Client: The target is the mRNA-degrading endonuclease RelE of an Actinomycetes RelBE toxin-antitoxin system: MSQAYEVRLASPARRDLRSVPPRIVPAIVEFLYGELARNPKRVGKALERELEGYWSARRGPYRIIYRIDDDQLIVLVVNVDHRADVYRPR

The starting nanobody, numbered sequentially like the target, is: EVQLVESGGGLVQPGGSLRLSCVGSGRSSGTLDTGWYRQAPGQEPEFLARINVFGGIYYADSVKGRFTISRDLAKSTVYLQMDYLKPEDTAVYYCNAFDARREEEAWGQGTQVTVSS

Structure prediction before any mutation:
């Protein structure tokens, strides 16, 4: 039973993590290699139109932007962004 | 492959403004994480600004308040508006984008910006 994806960090995501406060990085990494790796389609949502092919998930105030390769079971994390969801501020 | 072409460089007097453009083309689909860098002779390359896939924007402290990055998705173009230019802004300016499909960075050829009296 193969449920987990291999998570890879693209160069922009690695750069983004260097800008995250060091005390918060472990929580983000735990999410990426835990919940995101196990269920990338459940923990996030597919984006549309100009963002087609990307997915977005939230971990606290951080938004994770990624792609899914179902053939190789790879999740490529492209960005880790610290911005409030302006469409749904709650 | 994504191909990037910069334009908008030139000679400008101190205090002036320029708008650089980075036009993307090629087979990569979707929106790209795109940024601007510059390099002056004898200097290390310097990050200036970037706009990520979701539209998040980040600036280097050295240019915050003077430079503005923006994006026109319909034209596949990312802009760098540069205001209040100083002689120390003289450099070759490069755009860079990440092609997530190929897991590769793409670089433009660069455009010269010269700020001089």
């Amino acid at each position: 039973m193969s449920q987990a994806y291999e998570v890879r960090l693209a160069s922009p995501a690695r750069r983004d993590l260097r800008s995250v406060p060091p005390r918060i990085v472990p929580a983000i990494v735990e999410f990426l290699y835990g919940e995101l790796a196990r269920n990338p389609k459940r923990v996030g949502k597919a984006l549309e139109r100009e963002l087609e092919g990307y997915w977005s998930a939230r971990r606290g105030p951080y938004r994770i932007i990624y792609r899914i390769d179902d053939d190789q079971l790879i999740v490529l994390v492209v960005n880790v962004d610290h911005r409030a969801d302006v469409y749904r501020p709650r | 492959e994504v191909q990037l072409v910069e334009s908008g460089g030139g000679l400008v007097q101190p205090g002036g403004s320029l708008r650089l453009s980075c036009v993307g083309s090629g087979r990569s689909s979707g929106t790209l994480d795109t940024g601007w860098y510059r390099q002056a002779p004898g200097q290390e390359p310097e990050f200036l600004a970037r706009i990520n896939v979701f539209g998040g924007i980040y600036y280097a402290d050295s240019v915050k308040g003077r430079f503005t990055i923006s994006r026109d998705l319909a034209k596949s173009t990312v802009y760098l508006q540069m205001d209040y230019l100083k002689p120390e802004d003289t450099a070759v300016y490069y755009c860079n984008a990440f092609d997530a499909r190929r897991e590769e960075e793409a670089w433009g050829q660069g455009t010269q910006v010269t700020v001089s009296s």

Consultant: Every structure and outcome here is computed, and none is measured.

Client: The first mutant changes the binder's Tyr58 to Thr in CDR2 and Ala100 to Val in CDR3. What happens?

Consultant: It gives a large predicted loss against the starting design, which remains the reference. Tyr58 has no lasting target contact, and Ala100 only grazes the target's Tyr54, Arg67, Leu76 and Val78. Branched valine might crowd that surface, but the mutant has no reliable placement, and either replacement could be responsible.

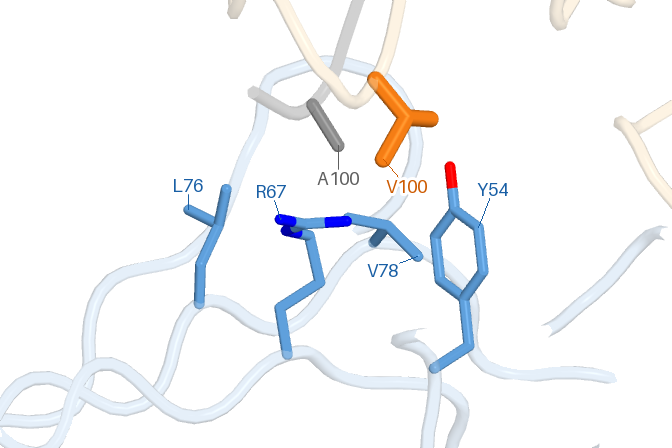
Ala100 to Val near target Tyr54, Arg67, Leu76 and Val78, with the old side chain gray, the new one orange and target residues blue. Throughout, dashed lines are the polar contacts of just the one model drawn; the text counts only contacts that most of the models share.

Client: What about Phe98 to Tyr in CDR3?

Consultant: That is predicted to bind better, and it becomes the reference. Both rings rest against the target's Ala10 and Pro12. Tyrosine keeps the flat aromatic face and adds a hydroxyl, but no new hydrogen bond appears, so the contacts leave the gain unexplained.

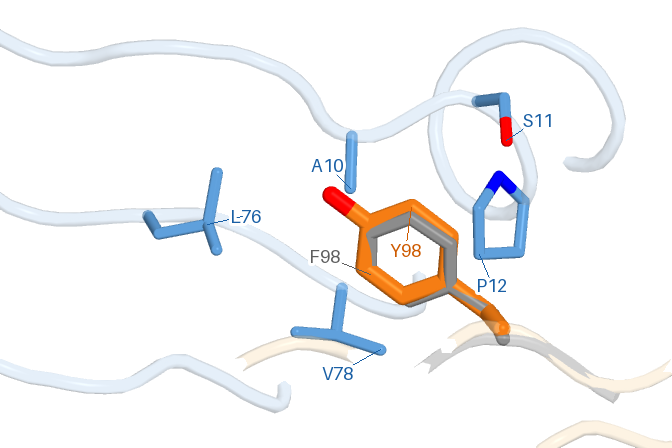
Phe98 to Tyr beside target Ala10, Pro12 and Val78.

Client: And Thr31 to Tyr in CDR1, together with Val53 to Ile in CDR2?

Consultant: The pair is predicted to be damaging, so the reference stands. Tyr31 lies against the target's Glu50 and Leu51 but lacks threonine's backbone hydrogen bond to target Tyr54. Ile53 still touches Tyr54, while losing valine's contact with target Ile65 and its backbone bond to Asn79. Despite new CDR3 contacts, the extra bulk may seat the loops less well.

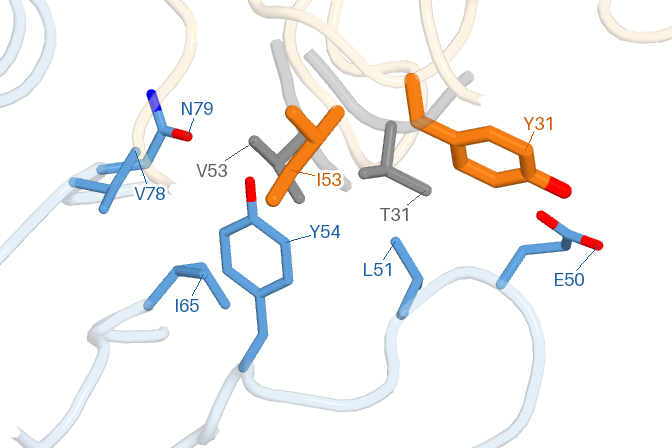
Thr31 to Tyr and Val53 to Ile near target Glu50, Leu51, Tyr54, Ile65 and Asn79.

Client: How does Asp33 to Glu in CDR1 fare?

Consultant: It is predicted to bind worse. Like aspartate, glutamate touches the target's Pro12 and hydrogen-bonds to Asn79, and it adds a salt bridge with Arg15. However, binder Val53 loses its backbone bond to Asn79, and binder Glu105 its bond to target Ser11. The longer side chain may reach its new partner at the expense of the surrounding fit.

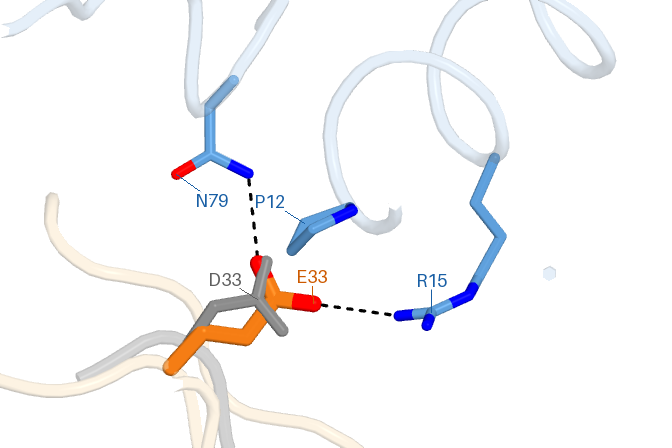
Asp33 to Glu with target Pro12, Arg15 and Asn79.

Client: What does Ser28 to Thr in CDR1 do?

Consultant: This replacement is predicted to be tolerated, with essentially no change, and is not carried forward. Neither side chain stays in contact with the target, so an extra methyl group probably matters little. A hydrogen bond appears between binder Tyr58 and target Asp81, without evident benefit.

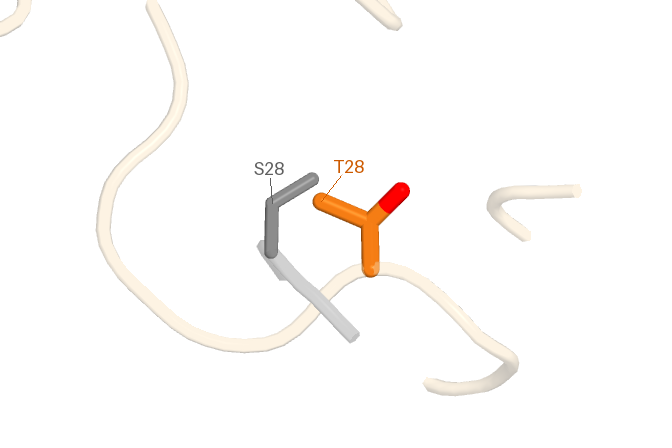
Ser28 to Thr, with no target residue near enough to draw.

Client: Suppose the binder's Asp33 goes to Ser?

Consultant: That is predicted to be very damaging, and no dependable complex emerges. Serine is shorter and uncharged, so it may be unable to reproduce aspartate's hydrogen bond to target Asn79 while resting against Pro12.

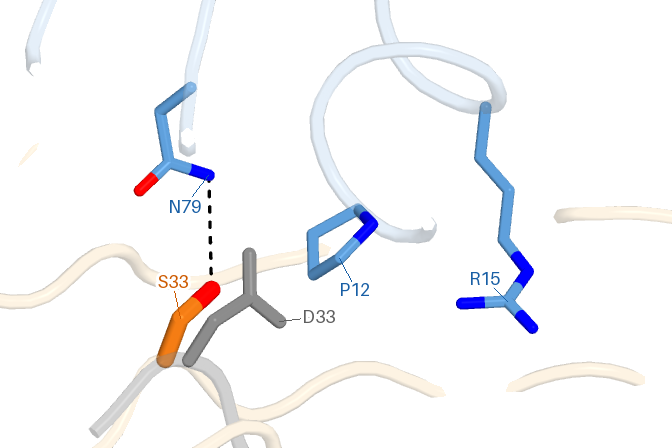
Asp33 to Ser near target Pro12, Arg15 and Asn79.

Client: And Asp33 to Ala, combined with Phe54 to Asn in CDR2?

Consultant: This mutant is a predicted loss. Ala33 only brushes the target's Pro12 and Asn79, and its methyl group cannot hydrogen-bond. Asn54 keeps the ring's contact with target Ile65 but not with Arg63. Binder Asn52 picks up hydrogen bonds to target Asp16 and Asn79, which may cushion the loss, though why this pair fares better than Ser33 alone is uncertain.

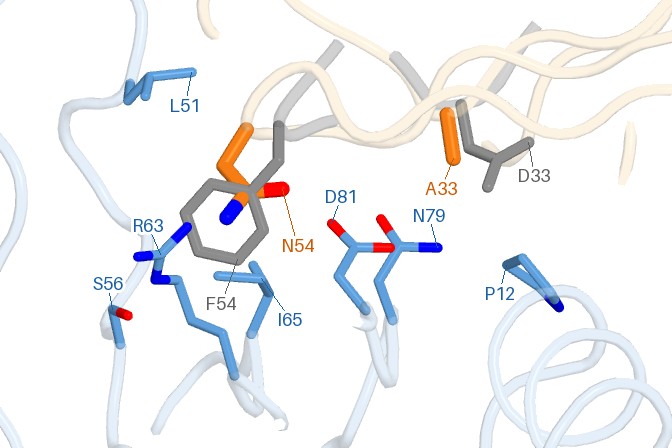
Asp33 to Ala and Phe54 to Asn near target Pro12, Arg63, Ile65 and Asn79.

Client: What if the charge is reversed, with Asp33 to Arg?

Consultant: The mutant is predicted to bind much worse. Arginine keeps contact with the target's Pro12 and Asn79, and adds a salt bridge with Asp16 and a hydrogen bond to the Val78 backbone. But the nanobody shifts, and its Thr31 lets go of target Leu51 and Tyr54. Taken together, the replacements here suggest a site suited to both aspartate's length and its carboxylate.

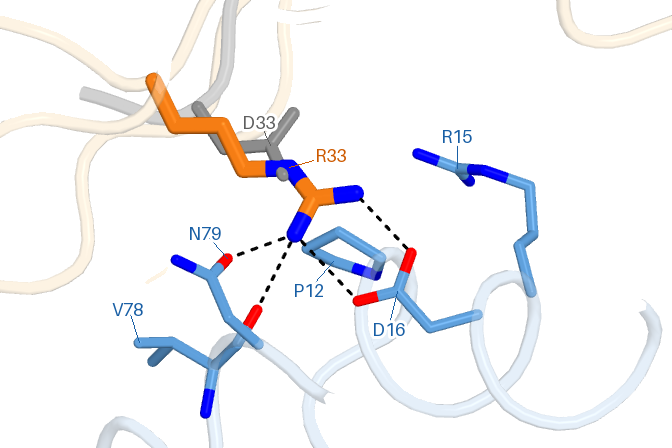
Asp33 to Arg with target Pro12, Asp16, Val78 and Asn79.

Client: How about Asn52 to Asp and Tyr59 to Phe, both in CDR2?

Consultant: Together they bring a large predicted loss, leaving the binder's position uncertain. Asn52 lies against the target's Asn79 and hydrogen-bonds to Asp81, whereas Tyr59 hardly reaches target Pro89. Aspartate would put a negative charge beside Asp81, so repulsion is plausible, although the two replacements are not separated.

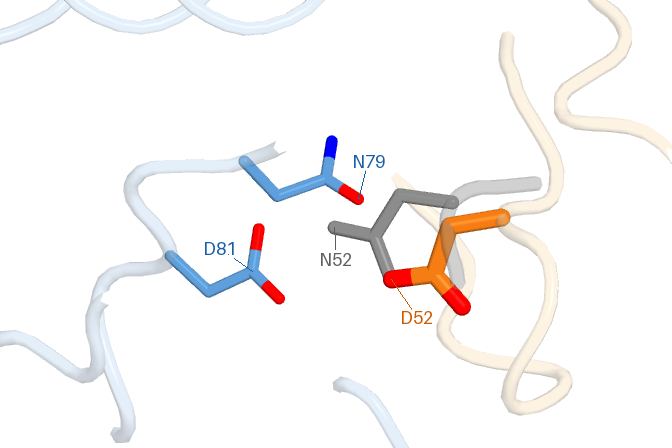
Asn52 to Asp beside target Asn79 and Asp81.

Client: What comes of Arg50 to Lys in CDR2 with Asn96 to Asp in CDR3?

Consultant: They are predicted to bind worse. Arg50 presses against the target's Arg15 despite their shared charge, while Lys50 forms a salt bridge with Asp16 instead. Asp96 skims Arg15, where asparagine has no regular contact. That looks electrostatically favorable, and although binder Arg101 now nears the like-charged target Arg67, the contacts give no clear explanation.

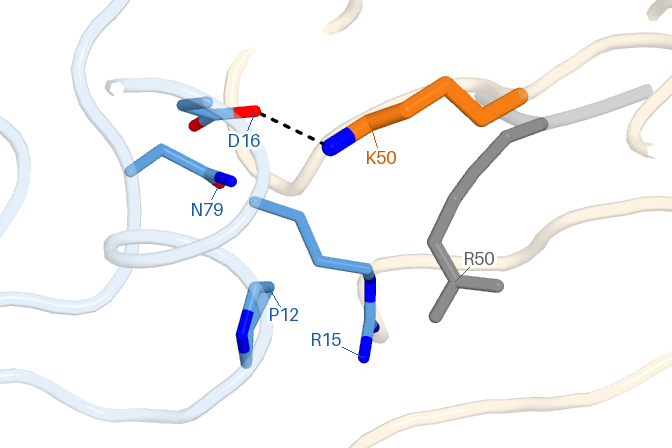
Arg50 to Lys near target Pro12, Arg15 and Asp16.

Client: And Val53 to His with Phe54 to Lys in CDR2?

Consultant: This pair is predicted to be severely damaging, with no trustworthy binding arrangement. Val53 normally nestles against the target's Tyr54 and Ile65, its backbone bonded to Asn79, and binder Phe54 covers target Arg63 and Ile65. Polar histidine may suit that greasy patch poorly, and lysine could be repelled by Arg63.

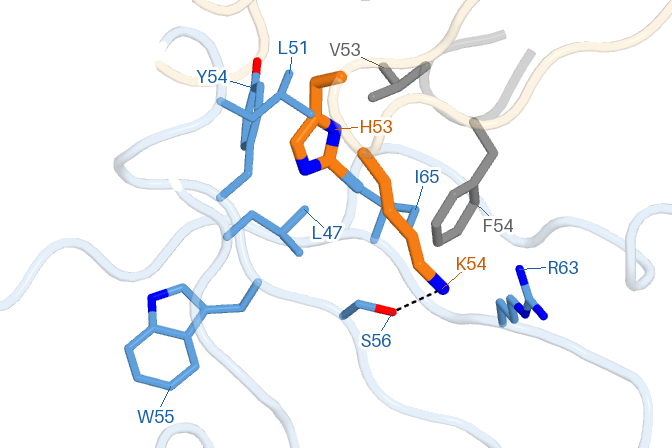
Val53 to His and Phe54 to Lys near target Tyr54, Arg63 and Ile65.

Client: What does Asn96 to Thr in CDR3 do alone?

Consultant: A large loss is predicted. Neither residue consistently touches the target, yet binder Thr31 loses its contacts with target Leu51 and Tyr54, and binder Leu32 meets Tyr54 instead. The branched side chain might alter how the loops are supported, but direct contacts cannot account for this result.

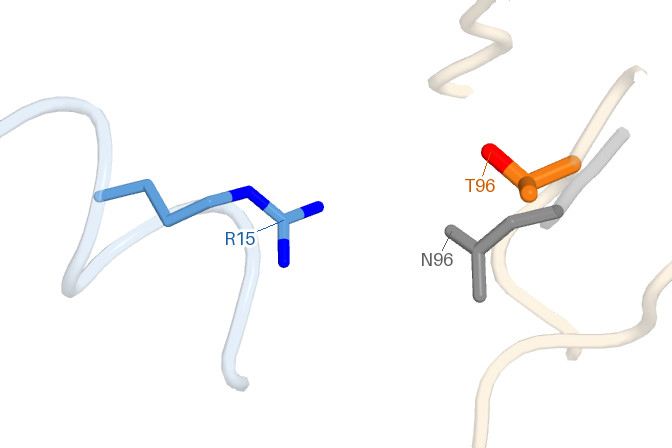
Asn96 to Thr with target Arg15.

Client: How does Thr31 to His in CDR1 compare?

Consultant: It is predicted to be damaging. Histidine touches the target's Glu50 and Leu51 and bonds to the Glu50 backbone, but threonine's backbone bond to target Tyr54 disappears. Binder Val53 also loses its bond to Asn79, and framework Leu73 its contact with Glu50. The mutant containing Tyr31 shows those same losses, suggesting that a ring here displaces neighboring loops.

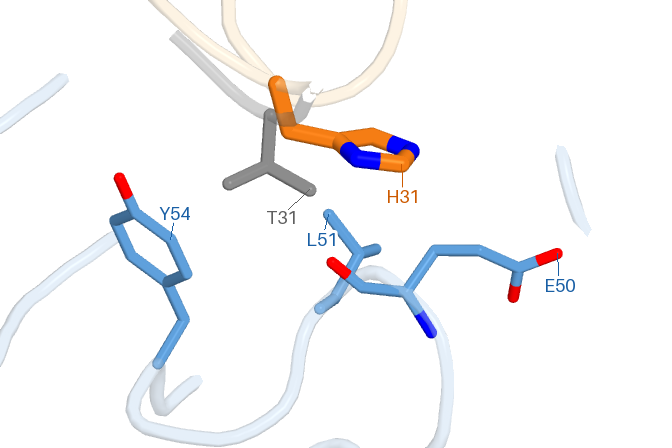
Thr31 to His beside target Glu50, Leu51 and Tyr54.

Client: What about the binder's Phe54 to Tyr together with Tyr98 to Ala?

Consultant: That mutant is predicted to bind far worse, and its placement is unreliable. Alanine removes the CDR3 ring covering the target's Ala10 and Pro12, while the new tyrosine adds a hydroxyl near target Arg63 and Ile65. Losing the ring seems a likely cause, but neither replacement is tested alone.

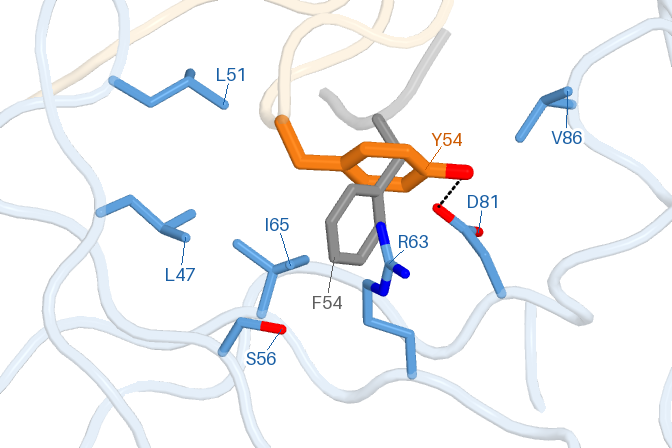
Phe54 to Tyr near target Leu51, Arg63 and Ile65.

Client: And Asn52 to Leu in CDR2?

Consultant: It is a predicted gain and becomes the reference, keeping Tyr98. Leucine gives up asparagine's hydrogen bond to target Asp81 and fits against both Asn79 and Asp81. In CDR1, Thr31 releases target Leu51 and Tyr54, while binder Ser29 bonds to target Glu52 and Tyr54, and Gly30 to Tyr54. An uncharged, space-filling side chain may matter more here than a hydrogen bond, though the rearranged loop could also contribute.

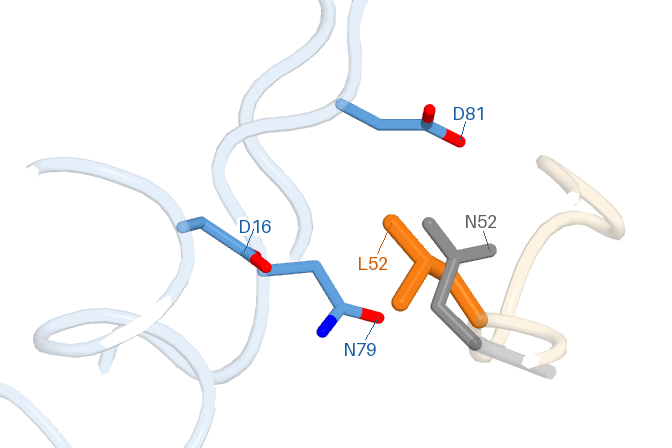
Asn52 to Leu with target Asp16, Asn79 and Asp81.

Client: What happens with Phe54 to Leu and Gly56 to Ser in CDR2?

Consultant: The combination is predicted to be advantageous, and both are carried forward. In the reference, Phe54 touches the target's Leu47, Leu51, Arg63 and Ile65; leucine retains only Ile65. Ser56 hydrogen-bonds to target Asp81, which glycine scarcely reaches, while binder Tyr58's bond to Asp81 and some CDR1 bonds disappear. Serine's hydroxyl may secure the loop, but the credit belongs to the pair.

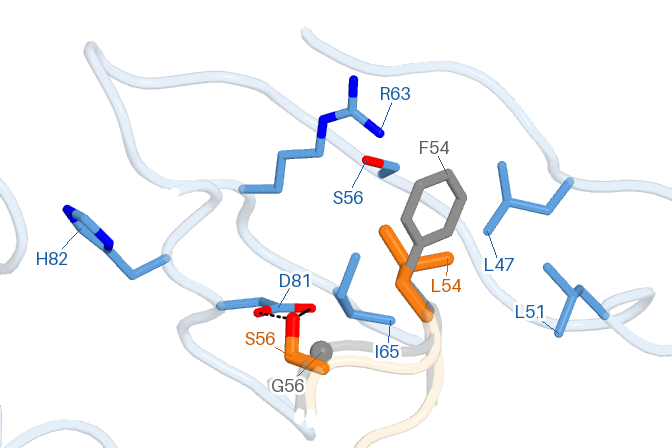
Phe54 to Leu and Gly56 to Ser near target Leu51, Arg63, Ile65 and Asp81.

Client: Which design is best overall?

Consultant: The one combining Leu52, Leu54, Ser56 and Tyr98. It is predicted to bind far better than the starting design, with a confidently modelled interface.

Its sequence is: EVQLVESGGGLVQPGGSLRLSCVGSGRSSGTLDTGWYRQAPGQEPEFLARILVLGSIYYADSVKGRFTISRDLAKSTVYLQMDYLKPEDTAVYYCNAYDARREEEAWGQGTQVTVSS

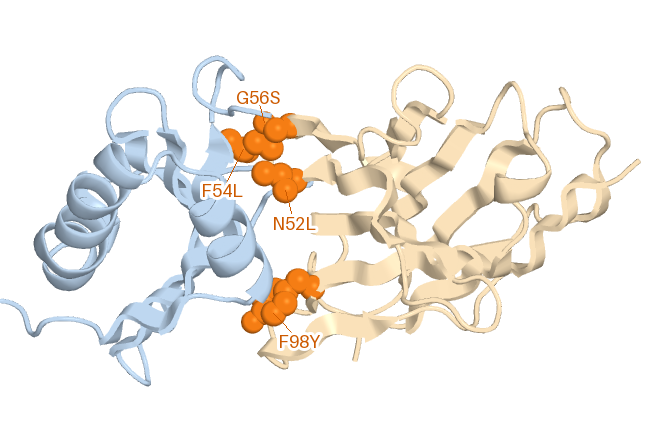
The final complex, with the target pale blue, the binder pale orange and side chains that differ from the start as orange spheres.

Client: So what does this target want from a binder?

Consultant: The predictions favor Asp33 against the target's Pro12 and Asn79, and an aromatic ring at binder position 98, preferably tyrosine, over Ala10, Pro12 and Val78. In CDR2, they favor Leu52 against target Asn79 and Asp81, compact Val53 against Tyr54 and Ile65 with its backbone bonded to Asn79, and Leu54 on Ile65 paired with Ser56 donating a hydrogen bond to Asp81.

Charged binder residues complete the modelled interface: Arg50, Glu103 and Glu105 form salt bridges with target Asp16, Arg8 and Arg15, respectively, though none is tested alone.

The predictions argue against replacing the binder's Asp33 or Asn96, and against rings at position 31. On the weaker evidence of paired replacements, they also disfavor an acid at 52, larger or polar residues at 53, a positive charge at 54 and loss of the ring at 98. A new salt bridge is not enough when the surrounding fit suffers.